# Mutations in a minibinder designed against a Nocardia anti-sigma factor

The starting design was a helical minibinder of 64 residues, directed against an anti-sigma factor from Nocardia (possibly a single domain of that protein). All structures and binding outcomes described here came from computational prediction, and none was measured experimentally.

Target sequence: MGMVEKVSPDAGTTAVGFQVPADAAQLMMVRALTETIALVADFGIDEATDIRLAVDEVVSALIVDAAAGSVIDCTFTASDTTMDVRVAAVTTTAGGPDTAGFGWHIVSTLTQWVKTESSDYDAAVGGHPTVVEFRWARGGTDVD

Starting binder sequence: MNEEYIKEAKELAEELKSKGNKNLDPVIEAVEMFIEEIKKNGVSAEFFREIMEVIKKMIKKALQ

Modelled complex:
């Protein structure tokens, strides 16, 4: 289990994260760690459930196309009212998650914004570096 | 038990369609995708509840 604290450059925010093998067997660990991180950051139970559901959908989508032997890297940056999440993976294709699929609809609804980027094949990592980022915001406020 | 979940989701989809509001079209599509997921793989009571709450949030956003 590779949980590592990452220090935010912003005063009043803290970034924490973890890495797991890109394997569906790890989804229970991802869910547990995500809920714990959200609760420790003083989000309520219903809020932590929404954050966990969004992370679960993103990580599941990335695992489906993950390069053999690769890891999923999740980074969480909390403020008083938001949780910013970055999920990095190495995928076998450059397509990224299916943004027309059910899982993406769920993430888009739960979050203020979600985006994905995938890079060209990188031999140093053995696949396509692929990132999904989203912001969960308390209160459902639509902020540009 | 999955039959009850499918019935509840279908009733919601029909209710949303009856409103005739195009802003609800993406929500209706999401509900129909969910019905197909339940038919194919089943769903736990917990996951059904979680997704139905997300759909309620989708409706609120679409009607704002």
């Amino acid at each position: 289990m590779g949980m590592v604290e990452k220090v935010s450059p912003d005063a009043g925010t803290t970034a924490v994260g973890f890495q797991v093998p890109a394997d569906a067997a790890q989804l229970m660990m991802v869910r547990a760690l995500t809920e714990t991180i959200a609760l420790v950051a003083d989000f309520g139970i219903d809020e932590a459930t929404d954050i966990r559901l969004a992370v679960d959908e993103v990580v599941s989508a990335l695992i489906v196309d993950a390069a053999a032997g690769s890891v999923i890297d999740c980074t969480f940056t909390a403020s008083d009212t938001t949780m910013d999440v970055r999920v990095a993976a190495v995928t076998t294709t450059a397509g990224g998650p299916d943004t027309a699929g059910f899982g993406w609809h769920i993430v888009s609804t739960l979050t203020q914004w979600v985006k994905t980027e995938s890079s060209d094949y990188d031999a140093a990592v053995g696949g396509h570096p692929t990132v999904v980022e989203f912001r969960w915001a308390r209160g459902g406020t639509d902020v540009d | 038990m999955n039959e009850e979940y499918i019935k509840e989701a279908k009733e919601l989809a029909e209710e949303l369609k009856s409103k005739g509001n195009k802003n609800l079209d993406p929500v209706i599509e999401a509900v129909e995708m969910f019905i197909e997921e339940i038919k194919k793989n089943g769903v736990s009571a917990e996951f059904f509840r979680e997704i139905m709450e997300v759909i309620k949030k989708m409706i609120k956003k679409a009607l704002q």

The binder met the target with its second and third helices. From helix 2, Met33 lay against target Gly101 and Phe102, and Phe34 also met Phe102. From helix 3, Ile51, Val54 and Met58 covered a largely nonpolar surface formed by target Leu53, Phe102, His105, Ile106, Thr109 and Leu110. Binder Glu50 and Lys57 formed salt bridges with target Arg52 and Asp50, respectively.

At each step, a variant was made from the parent sequence, meaning the best design up to that point, and compared with it.

## Step 1: A30M and I51W

When A30M and I51W were introduced together, the predicted verdict for binding was impairment. In the parent, binder Ala30 on helix 2 only grazed target Phe102, while Ile51 on helix 3 nestled against Leu53, Phe102 and Ile106. The variant could not be placed reliably on the target. Both replacements added bulk and may have crowded Phe102, but their effects could not be separated. Neither was kept.

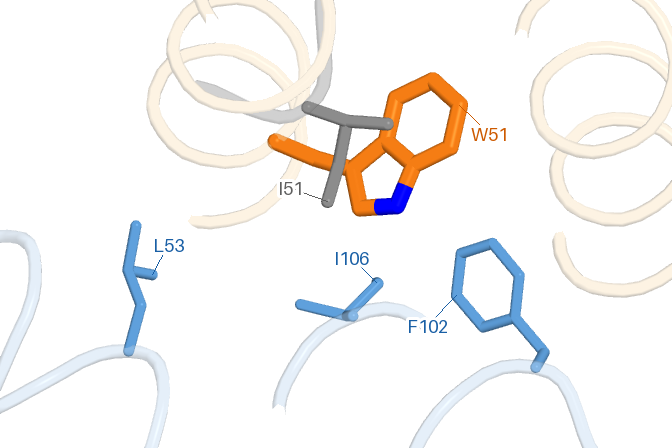
I51W is shown with target Leu53, Phe102 and Ile106, with the old side chain in gray, the new one in orange and target residues in blue. These views use one predicted model apiece and draw its polar contacts as dashes; the discussion ignores those that don't recur across predictions.

## Step 2: M33F

Applied to the parent sequence, M33F was predicted to disfavor binding. Binder Met33 had rested on target Gly101 and Phe102, where a loop leads into a helix, and with phenylalanine no dependable binding arrangement emerged. A flexible methionine can probably follow this surface better than a rigid ring can. Met33 was retained.

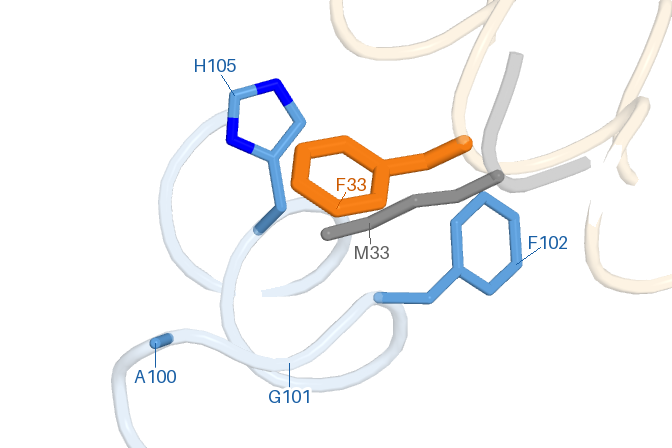
M33F is shown with target Ala100, Gly101, Phe102 and His105.

## Step 3: V54S

With V54S, we saw looser predicted binding. Binder Val54, on helix 3, had fitted against target Ile106, Thr109 and Leu110, whereas the serine variant's position was uncertain. Serine offers less nonpolar surface and would put a hydroxyl among mostly hydrophobic neighbors, which plausibly explains the loss. The mutation was discarded.

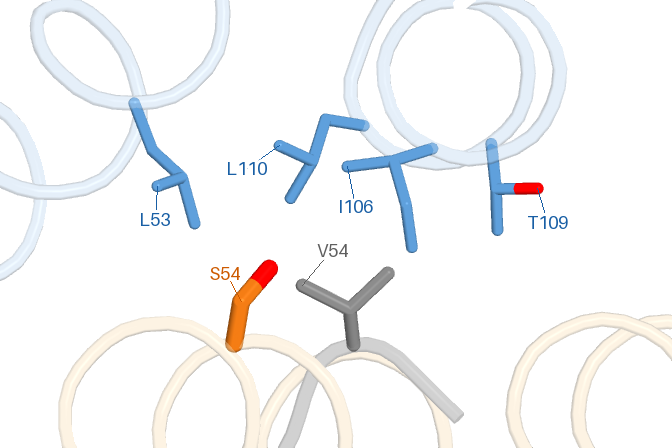
V54S is shown with target Leu53, Ile106, Thr109 and Leu110.

## Step 4: V54I

For V54I, the computed verdict was impaired binding. Isoleucine preserves the branched, hydrophobic character of valine and adds just one carbon, yet this variant also lacked a well-defined placement. Together with the serine result, this suggested that the space beside target Ile106, Thr109 and Leu110 selects for size as well as hydrophobicity. Val54 stayed.

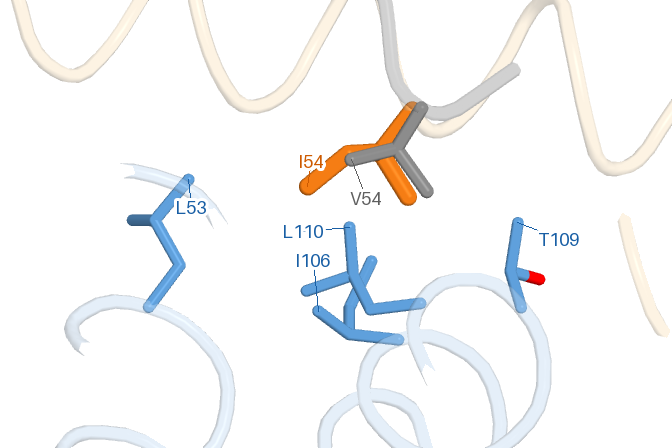
V54I is shown with target Leu53, Ile106, Thr109 and Leu110.

## Step 5: M58L

In the parent sequence, M58L disfavored binding in the prediction. Binder Met58, one helical turn beyond Val54, had stretched across target His105, Ile106 and Thr109. The leucine variant could not be docked with certainty. Leucine is shorter and branched, so it may have been unable to lie along the target helix in the same way. The parent was unchanged.

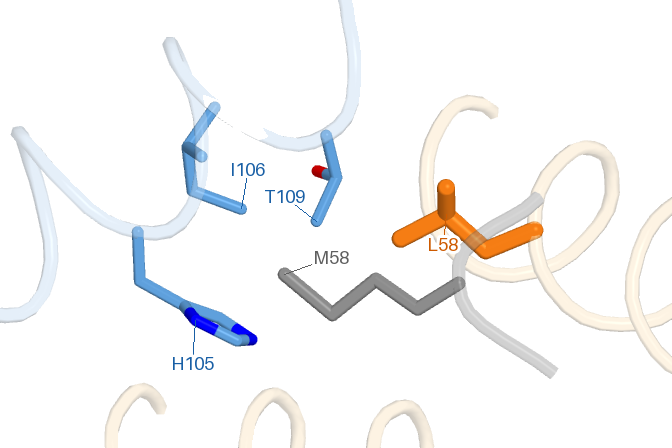
M58L is shown with target His105, Ile106 and Thr109.

## Step 6: A30V

On introducing A30V, we saw tighter predicted binding. Where binder Ala30 had only brushed target Phe102, valine made firm contact with both Phe102 and His105. Binder Met33 also gained His105, although Met58 lost its contacts with His105 and Ile106. The added methyl groups probably filled a small gap beside the two rings, a modest enlargement compared with the methionine in step 1. This variant became the parent sequence.

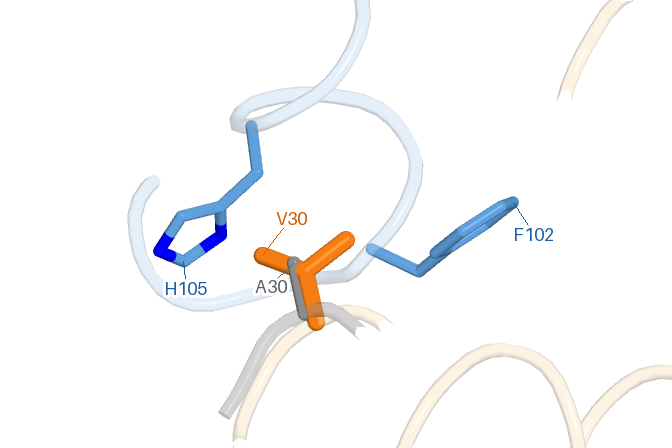
A30V is shown with target Phe102 and His105.

## Step 7: E29H

When E29H was introduced, the predicted verdict was essentially no change. Although binder position 29 adjoins Val30 on helix 2, neither glutamate nor histidine made lasting contact with the target, consistent with a side chain outside the interface. Glu29 was kept.

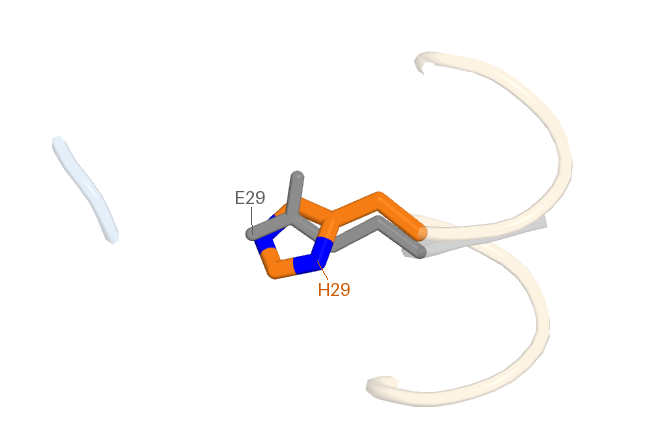
E29H is shown, with no target residue near enough to be drawn.

## Step 8: M33F

Applied to the parent that now carried Val30, M33F strongly disfavored predicted binding. Binder Met33 had been in contact with target Phe102 and His105, and its replacement again left the complex poorly defined. Valine at position 30 had apparently not made the site any more hospitable to a ring. The mutation was dropped.

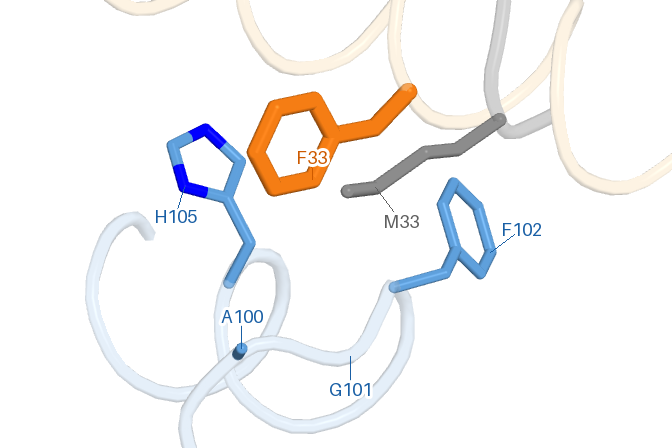
M33F is shown in the Val30 background with target Ala100, Gly101, Phe102 and His105.

## Step 9: E37R

With E37R, we saw much tighter predicted binding. Binder Glu37, one turn beyond Met33 on helix 2, had made no persistent contact with the target. Arginine formed a salt bridge with target Glu57 and also lay against Phe102, while binder Met58 regained His105. The charge reversal probably turned an unfavorable approach of two acidic groups into an attraction, with the long side chain adding cover for the aromatic ring. E37R was carried forward.

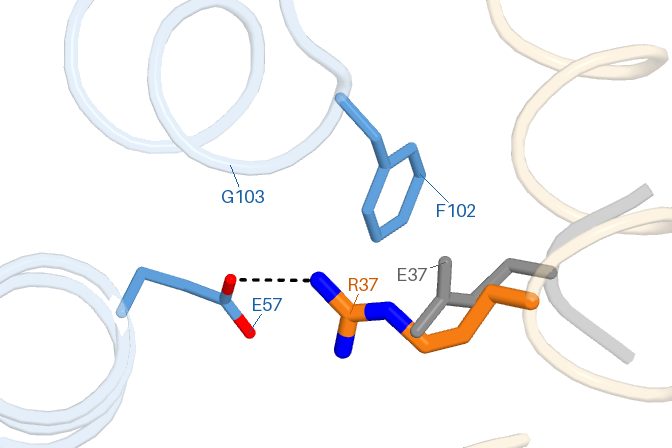
E37R is shown with target Glu57, Phe102 and Gly103.

## Step 10: I51M

For I51M, the modelled verdict was impaired binding. Methionine reached the same target residues as binder Ile51 had: Leu53, Phe102 and Ile106. Nearby, binder Phe47 lost contact with Leu53, and Glu50 shifted from target Thr49 to Leu53. These changes did not clearly explain the outcome, although compact, branched isoleucine may hold the local packing in place better. Ile51 was retained.

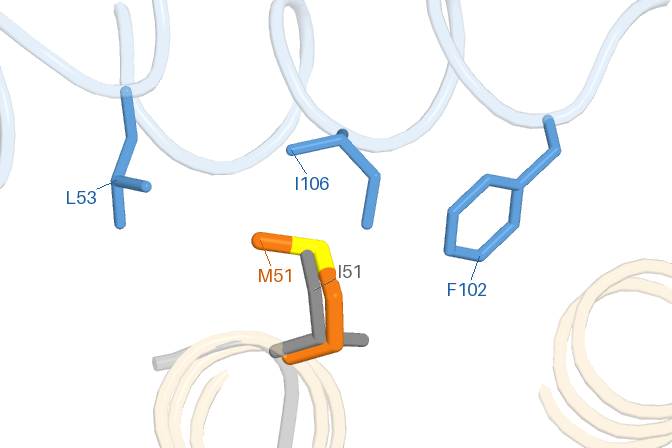
I51M is shown with target Leu53, Phe102 and Ile106.

## Step 11: V54D and M58F

Applied together, V54D and M58F were predicted to disfavor binding strongly. Binder Val54 had contacted target Ile106, Thr109 and Leu110, and Met58 had contacted His105 and Thr109. No trustworthy arrangement was found for the variant. Aspartate would bury a charge on a nonpolar patch, and phenylalanine would stiffen a position where leucine had already been unfavorable. Either could have been responsible, and both were rejected.

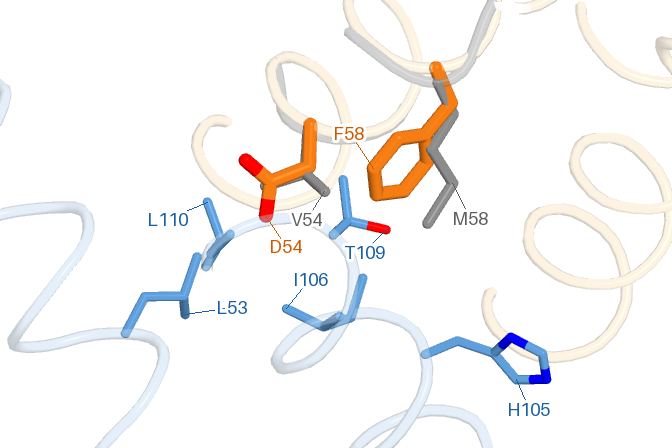
V54D and M58F are shown with target Leu53, His105, Ile106, Thr109 and Leu110, with the variant superimposed on the parent's pose.

## Step 12: V30A and E50Q

On introducing V30A and E50Q, we saw much looser predicted binding. Alanine at binder position 30 kept only marginal contact with target Phe102 and His105. On helix 3, Gln50 formed a hydrogen bond to the backbone of target Thr49 and touched Leu53, but lacked the salt bridge that Glu50 had made with Arg52. Binder Glu46 also lost its salt bridge to Arg52. Reduced packing and lost charge pairing probably both mattered, in unknown proportions. The parent was kept.

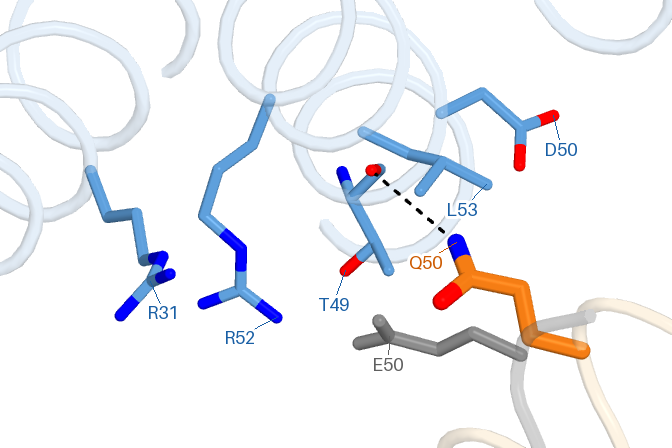
E50Q is shown with target Arg31, Thr49, Asp50, Arg52 and Leu53.

## Step 13: E4P and E46Q

When E4P and E46Q were introduced, the predicted verdict for binding was improvement. Binder position 4, early in helix 1, stayed clear of the target as either residue. On helix 3, Glu46 had formed a salt bridge with target Arg52, which Gln46 only skimmed. The contacts therefore did not explain the gain. Proline can suit a helix's first turn, and removing two negative charges might help against an acidic target, but neither mutation was tested alone. Both entered the parent sequence.

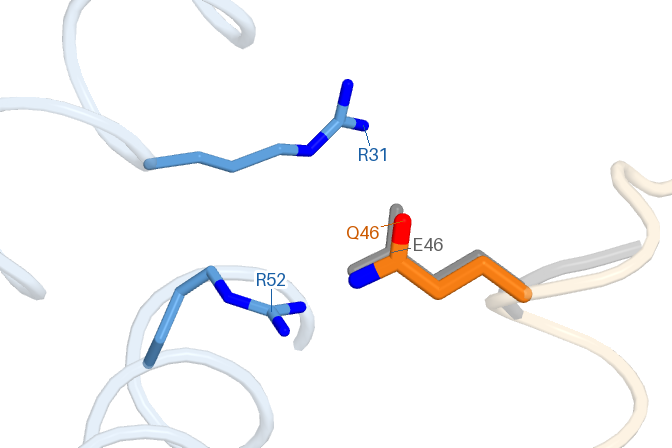
E46Q is shown with target Arg31 and Arg52.

## Step 14: V30A and E53R

Applied to the new parent, V30A with E53R disfavored computed binding. Binder Ala30 lost target His105 and only grazed Phe102. On helix 3, binder Arg53 formed a salt bridge with target Asp50, where Glu53 had had no regular partner. Given step 6, the lost valine packing was the likelier cause, though the arginine's own effect remained unknown. Neither mutation was adopted.

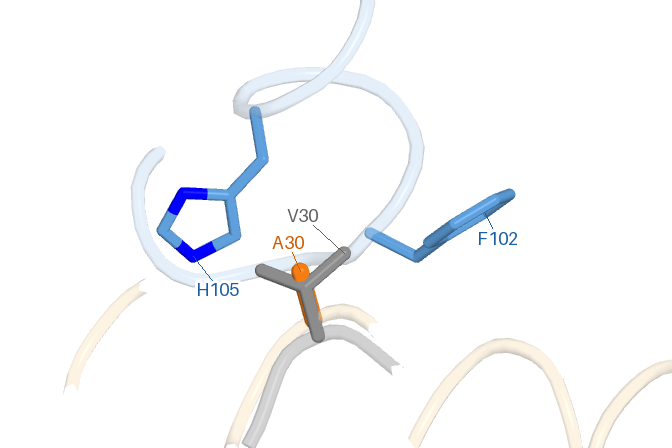
V30A is shown with target Phe102 and His105.

## Step 15: M33A and K61L

With M33A and K61L, we saw far looser predicted binding. Binder Met33 had covered target Gly101, Phe102 and His105, whereas Lys61, late in helix 3, had only lightly touched Thr141. The variant's placement was unreliable. Shortening the methionine probably removed important nonpolar contact, but a contribution from the leucine could not be excluded. The pair was discarded.

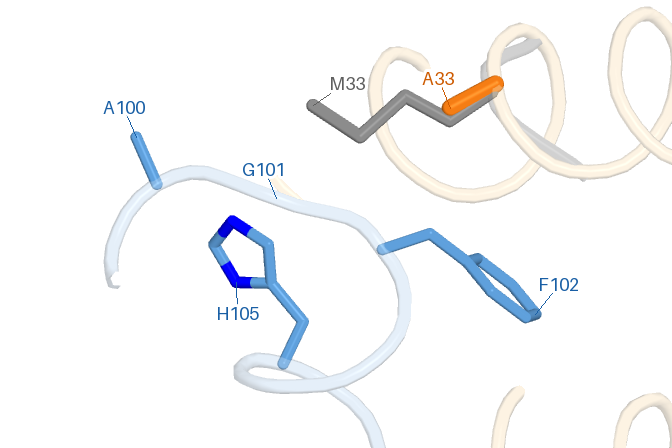
M33A is shown with target Ala100, Gly101, Phe102 and His105, with the variant superimposed on the parent's pose.

## Step 16: N41E

For N41E, the predicted verdict was little or no change in binding. Binder position 41, at the end of helix 2, had no consistent target partner as asparagine or glutamate, so the new charge was probably left in solvent. Asn41 remained.

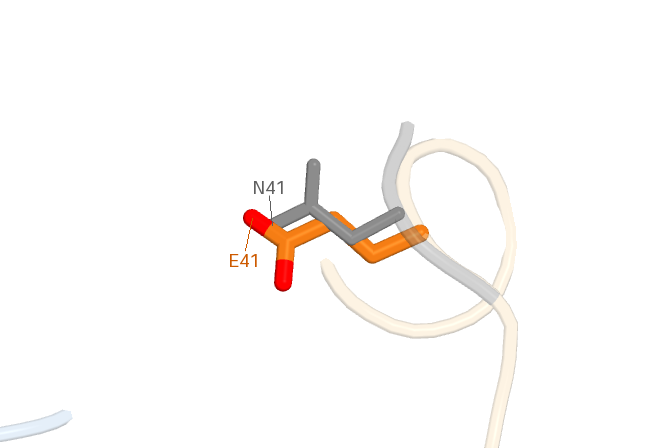
N41E is shown, with no target residue close enough to appear.

## Step 17: E29H

Applied to the current parent sequence, E29H was roughly binding-neutral in the prediction. As in step 7, neither side chain engaged the target, and the mutation was not kept. Like step 16, this suggested that overall charge alone was a poor guide to the outcome.

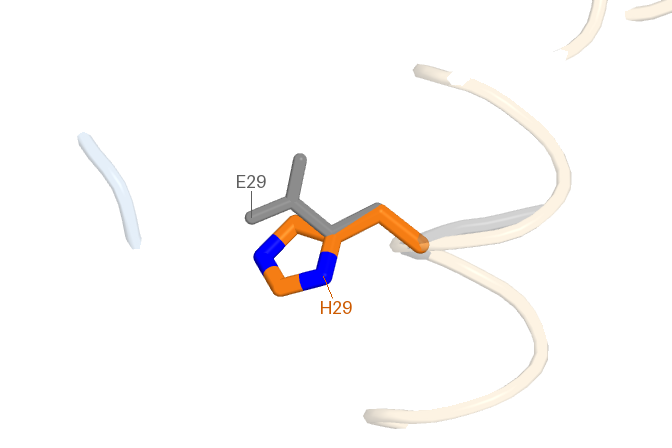
E29H is shown in the later background, with no target residue within drawing range.

## Step 18: M33G and V54A

On introducing M33G and V54A, we saw much looser predicted binding. Binder Gly33 lost target Gly101 and His105 and scarcely reached Phe102, while Ala54 kept only faint contact with Ile106, Thr109 and Leu110. Both helices thus gave up hydrophobic packing, and glycine may also have destabilized helix 2. The individual effects were not resolved, and the parent was retained.

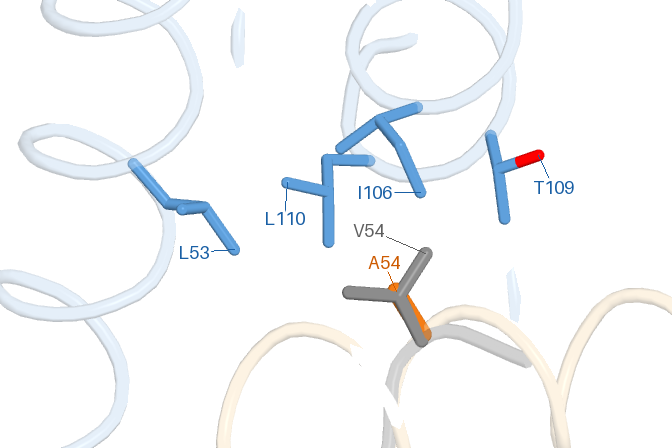
V54A is shown with target Leu53, Ile106, Thr109 and Leu110.

## The final design

The best design was the one obtained in step 13, carrying E4P, A30V, E37R and E46Q. It was predicted to bind far better than the starting design, and its interface was modelled with confidence.

Final binder sequence: MNEPYIKEAKELAEELKSKGNKNLDPVIEVVEMFIERIKKNGVSAQFFREIMEVIKKMIKKALQ

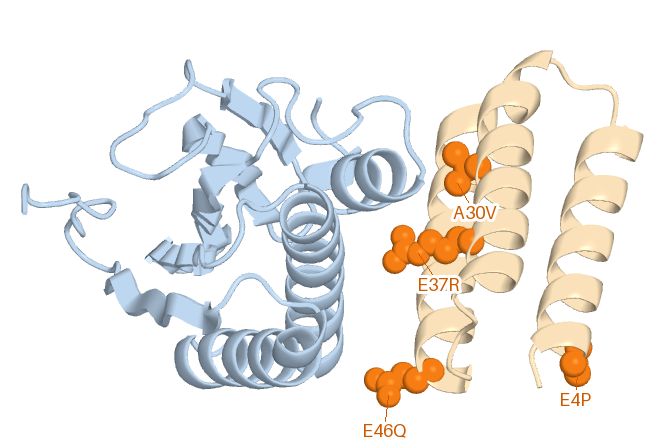
The final complex is shown with the target in pale blue, the binder in pale orange and the side chains that differ from the start as orange spheres.

## What the target wants from a binder

The predictions favored closely fitted nonpolar side chains around target Phe102, His105 and Ile106. On binder helix 2, this meant valine at position 30 and flexible methionine at 33. On helix 3, it meant isoleucine at 51, valine at 54, which also reached target Thr109 and Leu110, and methionine at 58. Binder Phe34 and Phe47 contacted target Phe102 and Leu53, respectively, but were never varied.

Around this core, the predictions favored complementary charges, most clearly binder Arg37 opposite target Glu57. Binder Glu50 and Lys57 remained paired with target Arg52 and Asp50, although neither was tested in isolation. The salt bridge from binder position 46 appeared dispensable, and positions 29 and 41 tolerated the polar replacements tried.

The predictions argued against a ring at binder position 33, a polar or larger residue at 54, and even the conservative exchanges I51M and M58L. Variants that shortened positions 30, 33 or 54 to alanine or glycine also fared worse, always alongside a second mutation. Overall, the computed gains with a clear structural basis came from filling a small gap and pairing an available target charge while leaving the existing core side chains in place.